A helical protein surface poses a problem of matching: a binder has to cover its exposed hydrocarbon while accommodating the charged groups scattered among it, which are costly to remove from water. The target here was a bacterial four-helix bundle protein, and the starting design was a 72-residue minibinder that laid two helices against it. All structures were computed, and every judgment of binding came from a prediction about the interface, with nothing measured.

Target sequence: MHGHKGLDVWHKSIDFAVQVYTFTKDFPIDEKFSLVSQLKRAVVSIASNISEGAARNSSREYIQFLYIALGSASEIETQLIIASKNTTSAT

Starting design: NSDNEDSEYDKAIRKAFEIIYEFLELLLEDLEEMPEGGGDDDDDDDIEELMKPVRRMKDRLERIIREERDDQ

Modelled complex:
């Protein structure tokens, strides 16, 4: 991690987590709260791993934490695709 | 059944796709601006290897978002 670059990405990842917490308040409570819980965990995992990598003084370690964050993003993508197909293909 | 309840769920899913897309876009900008990842050629290759799956995921999300916008 080299100075302010890691801090910029870290700040932006926190902003993304806050955005997710904000827009999930608009989800209907009854059928979708488990997806909301999964989304919240995943964006916190993304931000946490970026923060962990940014705290290191090694680009190699930063990259390793980014791979972990990308894995969390990939899990969310898959879950969202499944949810999208359930709403559109069921009818 | 294109009533408001399905619309709110689809809107929430679309927003989640956009959030991940915006995160990947910012991550790529940070990686592209890194000055060779510590000054060694090996670090530069590691950054390029990470950028490939990030770009692929960003491209997939962009297509999904665009298709939902056009599907109206």
């Amino acid at each position: 991690m080299h100075g302010h670059k890691g801090l910029d990405v870290w700040h932006k990842s926190i902003d993304f987590a806050v955005q997710v917490y904000t827009f999930t308040k608009d989800f209907p409570i009854d059928e979708k709260f488990s997806l909301v819980s999964q989304l919240k965990r995943a964006v916190v995992s993304i931000a946490s791993n970026i923060s962990e990598g940014a705290a290191r003084n090694s680009s190699r370690e930063y990259i390793q934490f980014l791979y972990i964050a990308l894995g969390s993003a990939s899990e969310i993508e898959t879950q969202l695709i499944i949810a999208s197909k359930n709403t559109t293909s069921a009818t | 059944n294109s009533d408001n309840e399905d619309s709110e769920y689809d809107k929430a899913i679309r927003k989640a796709f956009e959030i991940i897309y915006e995160f990947l876009e910012l991550l790529l900008e940070d990686l592209e601006e890194m000055p060779e990842g510590g000054g060694d050629d090996d670090d530069d290759d590691d950054i390029e290897e990470l950028m490939k799956p990030v770009r692929r995921m960003k491209d997939r999300l962009e297509r999904i978002i665009r298709e939902e916008r056009d599907d109206q």

Each variant was made from the incumbent, the best design up to that point, and compared with it. Swaps always denote binder residues.

E22D+L50M+R60Y was expected to weaken binding. On the binder's second helix, R60 had formed a salt bridge with target E77, whereas tyrosine lay against target I81. Methionine at 50 exchanged target I63 for L70, and the shorter acid at 22 left target F16. The lost charge pair was a plausible cause, though it was not tested alone. The starting design remained the incumbent.

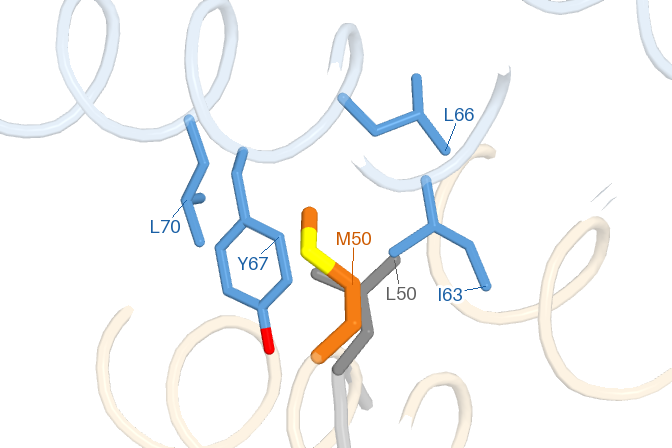
L50M beside target I63, L66, Y67 and L70, with the old side chain in gray, the new one in orange and target residues in blue. Here and below, any dashes link polar atoms that lie close in one sampled model; only those that persist from model to model count as bonds in the text.

After A12M+E22V+M34L, the modelled binder held the target about as tightly as the incumbent did. On the first helix, methionine at 12 reached beyond target F27 to F23 and T24, while valine at 22 lost target F16 and leucine at 34 lost target Y62. Either gains and losses cancelled or these contacts mattered little, and the swaps were not kept.

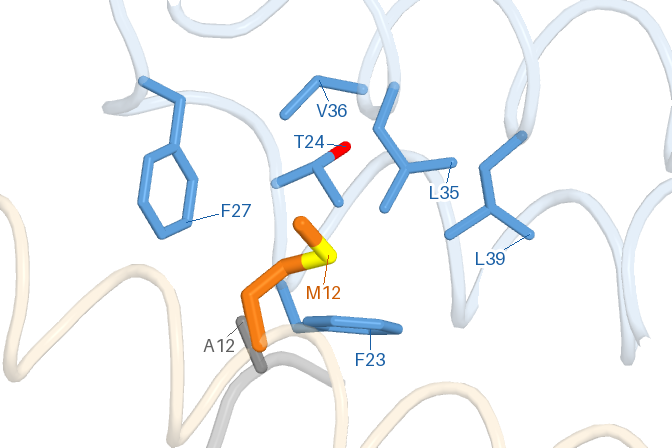
A12M with target F23, T24, F27, L35, V36 and L39.

For I13V+M34I+I64P, the predicted verdict was unfavorable. Valine at 13 kept target S84 but no longer reached A83, and residue 34 moved from target Y62 to K5. Proline at 64 gave up target I81. Because proline lacks the amide hydrogen that a helix relies on, it may also have disturbed the second helix.

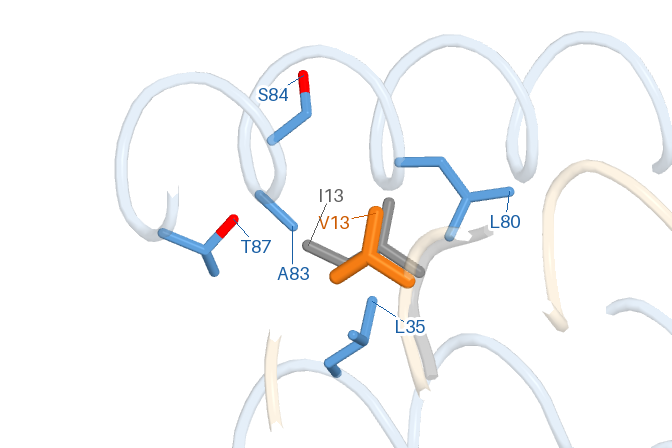
I13V with target L35, L80, A83, S84 and T87.

E33Q+D46L+I64V left the binder's computed grip as it was, and was set aside. Leucine at 46 settled against target R60 and I63, which aspartate had only grazed, while glutamine at 33 lost a faint contact with target K5. Valine at 64 also fell short of target I81, suggesting that the loss of this contact did not by itself explain the proline variant.

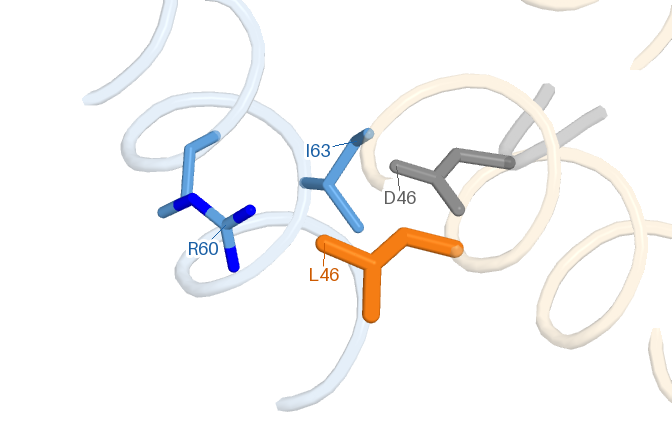
D46L beside target R60 and I63.

With E8I+Y9R+E22Y, predicted binding stayed where it was. Binder Y9 had rested on target K32, L35 and T87; arginine instead lay along target F27 and paired with E31, and binder D10 lost its hydrogen bond to target T87. Neither isoleucine at 8 nor tyrosine at 22 found a steady partner. The new salt bridge may simply have compensated for what was lost, and the incumbent stood.

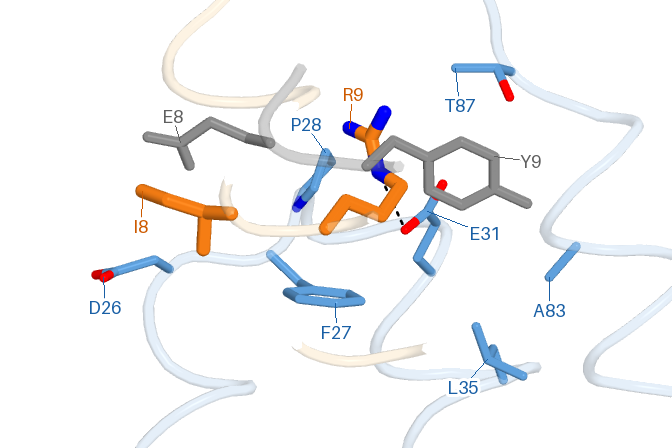
Y9R and E8I with target D26, F27, P28, E31, L35, A83 and T87.

Binding of the E22V+E33S+M34Y variant was expected to stay level with that of the incumbent. Tyrosine at 34 preserved the contact with target Y62 and added a hydrogen bond to target S59. Serine at 33 only brushed target K5, and valine at 22 again left target F16. A hydrogen bond at the rim competes with water, which may explain why this one earned the variant no promotion.

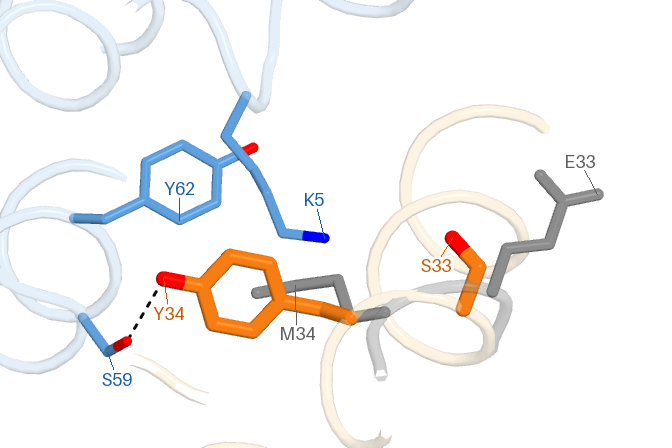
M34Y and E33S near target K5, S59 and Y62.

I19A+E33D was expected to improve binding. Binder I19 had lain across target F16, Q19, V20 and F23, of which alanine retained only F16. Aspartate at 33 turned a glancing contact with target K5 into a salt bridge, and binder Y9 and I13 gained target P28 and F27, respectively. The smaller residue may have let the first helix seat differently, or the charge pair may have helped; the two were not separated. This variant became the incumbent.

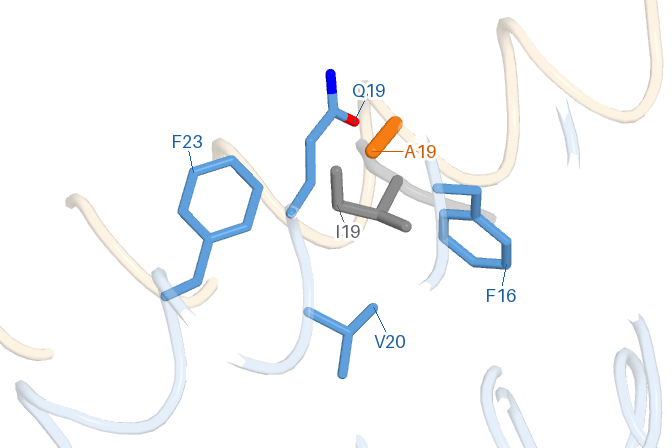
I19A facing target F16, Q19, V20 and F23.

After A12M+A16Y+P53E, the binder was predicted to hold on more loosely than the new incumbent. Tyrosine at 16 added target V20, F23 and L39 to alanine's contact with L80, yet binder Y9 and I13 lost their recently gained partners. Glutamate at 53 largely withdrew from target L70, a poor match for a carboxylate. Since A12M had appeared earlier in a neutral variant, suspicion fell on crowding at 16 or charge at 53.

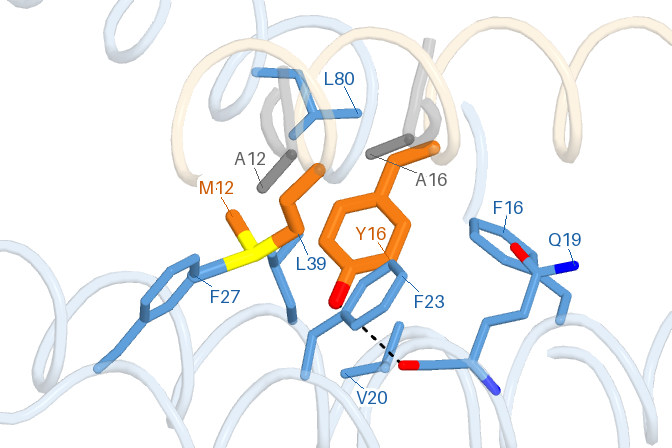
A16Y and A12M among target F16, Q19, V20, F23, F27, L39 and L80.

The computed verdict on I64A+R69K was neutral, and neither swap was retained. Alanine at 64 could not reach target I81, and residue 69 had no steady partner as either arginine or lysine. As with valine, shortening binder I64 carried no evident cost, implying that isoleucine contributed little there.

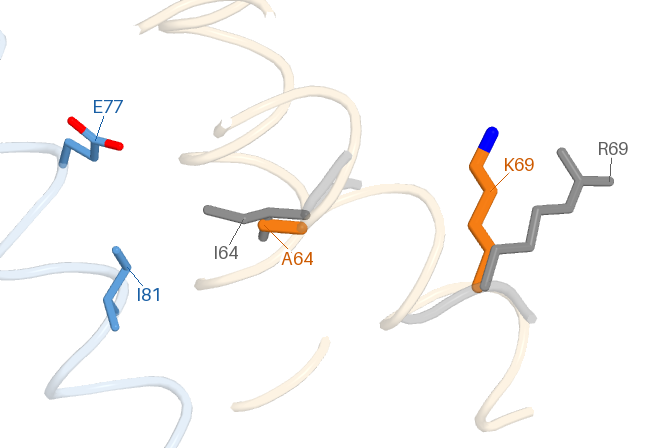
I64A and R69K, shown with target E77 and I81.

I20E+D30L+M57L tightened the modelled grip. Leucine at 30 kept target K5 and V9 and added Y62, offering a nonpolar patch a more suitable neighbor than aspartate. Leucine at 57 kept target A73 but exchanged L70 and S74 for E77. Glutamate at 20 met the same target residues as isoleucine, F16, A73 and I76, so its contacts did not explain the gain. Binder E22 also formed a salt bridge with target K12. All three swaps passed into the incumbent, with no way to divide the credit.

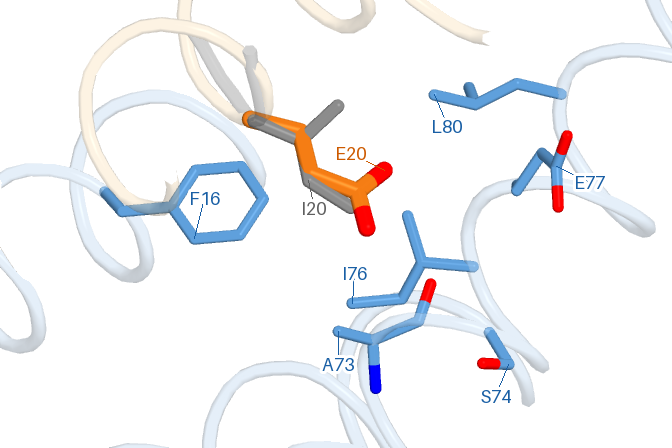
I20E with target F16, A73, S74, I76, E77 and L80.

With D46N+L57Y+R60Y, predicted binding got worse. Asparagine at 46 gave up a salt bridge with target R60, and tyrosine at 60 again forfeited the one with target E77. Tyrosine at 57 left target A73 for L70 and S74 while still touching E77. Binder E20 now sat close to target E77, so an acid that had lost its positive partner faced another acid, a likely source of repulsion.

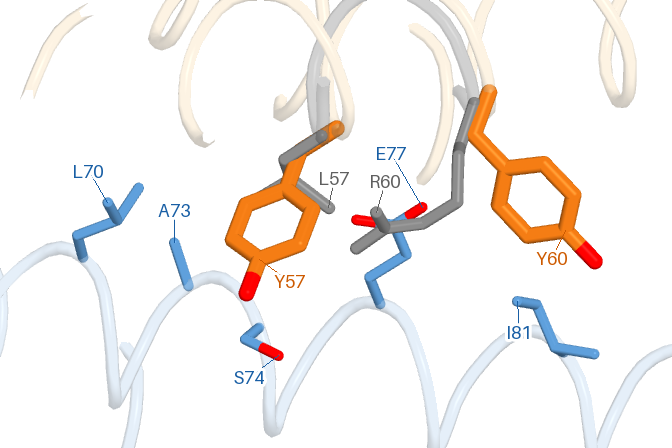
L57Y and R60Y with target L70, A73, S74, E77 and I81.

The A16M+F17S+E29Y variant was expected to bind less well than the incumbent. Methionine at 16 extended to target V20, F23, T24 and L39, while serine at 17 surrendered most of phenylalanine's packing against target L80 and I81. Residue 29 stayed marginal, near target K5. For a second time a larger residue at 16 made more contacts in a poorer design, although a small polar group beside target L80 could equally have been responsible.

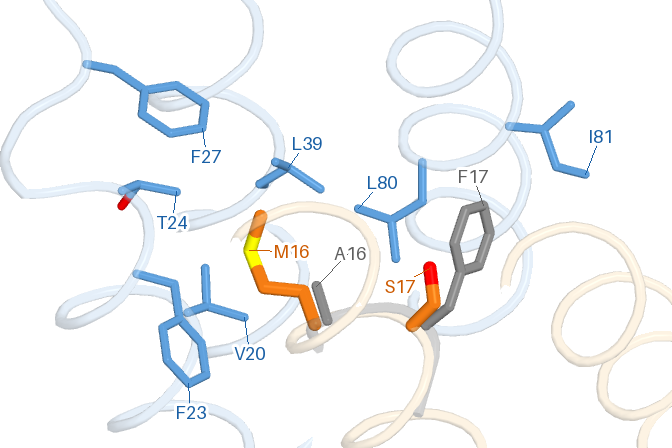
A16M and F17S with target V20, F23, T24, F27, L39, L80 and I81.

E8A+E49R was expected to leave binding unchanged, and was not adopted. Alanine at 8 removed an acid from beside target D26, and residue 49 merely skimmed target Y67 with either charge. The salt bridge between binder D33 and target K5 also disappeared. Relieved repulsion may have offset that loss, or both interactions may have been weak.

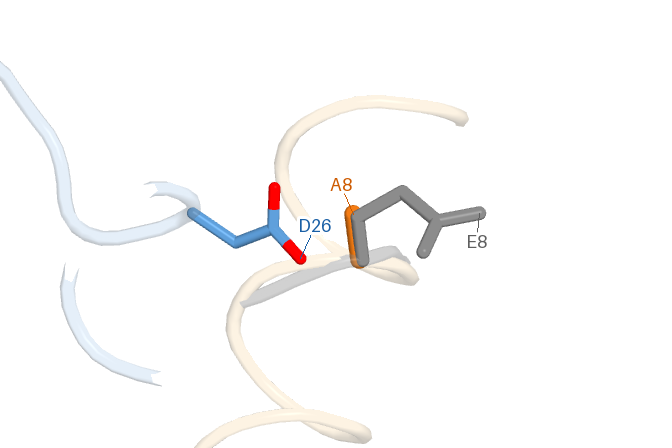
E8A next to target D26.

After E20V+F23Q+L24I, the modelled binder held on far more loosely than the incumbent. Binder F23 had nested among target K12, S13, F16, I46 and I50, whereas glutamine kept only F16 and I46. Valine at 20 retained just target I76, and isoleucine at 24 drew closer to target A73. Replacing an aromatic ring with a polar amide in a largely hydrophobic pocket was the most likely cause of the large drop, though the other swaps could have contributed.

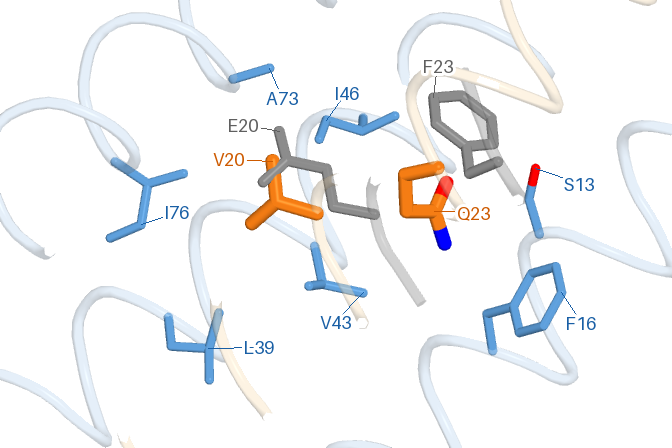
F23Q and E20V with target S13, F16, L39, V43, I46, A73 and I76.

For D6L+E22D, the predicted verdict was neutral, and the incumbent was retained. Residue 6 only shifted a fleeting contact from target T91 to A90. Aspartate at 22 lost glutamate's salt bridge with target K12, which suggested that this pair was dispensable.

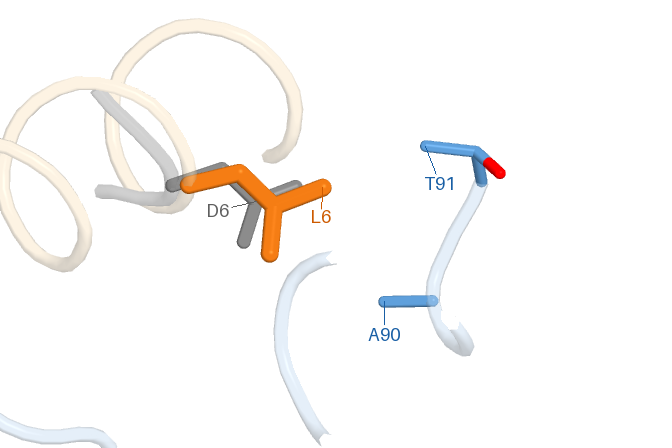
D6L near target A90 and T91.

D33K+V54A+R60A loosened the computed grip. Lysine at 33 still lay against target K5, but as a like charge with no salt bridge. Alanine at 54 kept target L70 with less bulk, and alanine at 60 scarcely reached target E77. Every variant that removed binder R60 had thus fared worse, consistent with a useful charge pair, although other swaps always accompanied it.

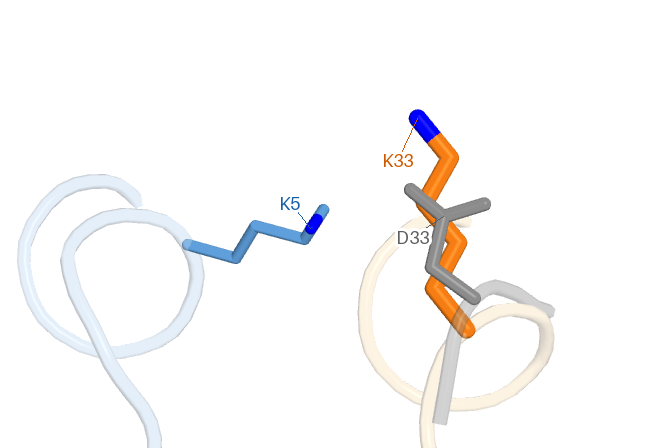
D33K beside target K5.

With E8R+F17V+I64W, predicted binding got better. Tryptophan at 64 spread over target L80, I81 and S84, where isoleucine had reached only I81. Valine at 17 released target I81 but, unlike serine, stayed packed against L80. Arginine at 8 ended the like-charge pairing with target D26 while hardly touching it. Since other replacements at 8 had brought no gain, the likelier explanation was that a smaller residue at 17 and a broad ring at 64 together covered this patch better. The variant became the incumbent.

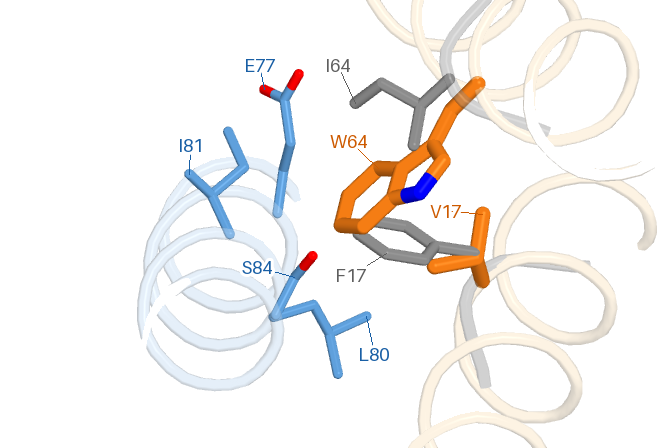
I64W and F17V with target E77, L80, I81 and S84.

That design was the best overall, carrying E8R+F17V+I19A+I20E+D30L+E33D+M57L+I64W. It was predicted to bind far better than the starting design, and its interface was modelled with confidence.

Final design: NSDNEDSRYDKAIRKAVEAEYEFLELLLELLEDMPEGGGDDDDDDDIEELMKPVRRLKDRLERWIREERDDQ

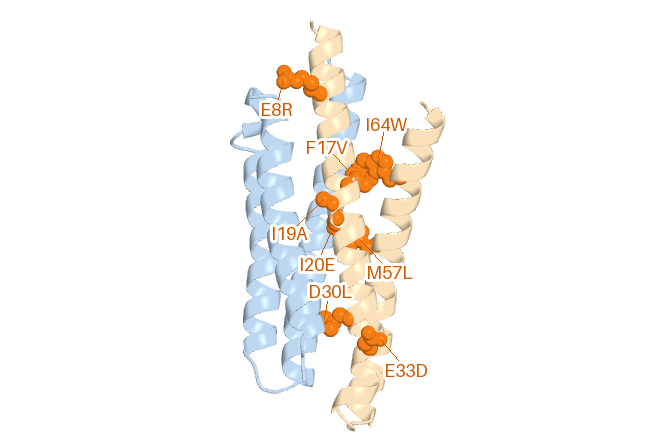
The whole final complex, with the target in pale blue, the binder in pale orange and side chains that differ from the start as orange spheres.

Taken together, the predictions favored a largely hydrophobic interface with selected charge pairs, subject to the caution that no swap was tested alone. On the binder's first helix, they favored phenylalanine at 23 in the pocket around target F16, I46 and I50, alanine at 16 and 19, and leucine at 30 against target V9 and Y62. Glutamate at 20 was accommodated, for reasons that remained unclear. On the second helix, they favored nonpolar residues at 50, 53, 54 and 57 along the target stretch from L66 to A73, arginine at 60 opposite target E77, and tryptophan at 64, paired with valine at 17, over target L80 and I81.

An acid at binder position 33 suited target K5, though its salt bridge appeared dispensable, and positions 6, 22, 49 and 69 tolerated the changes tried. The predictions argued against polar residues at binder positions 17, 23 and 53, bulk at 16, proline at 64 and removal of the positive charge at 60. Additional contacts were no guarantee of better predicted binding; the size and polarity of each side chain seemed to count for more.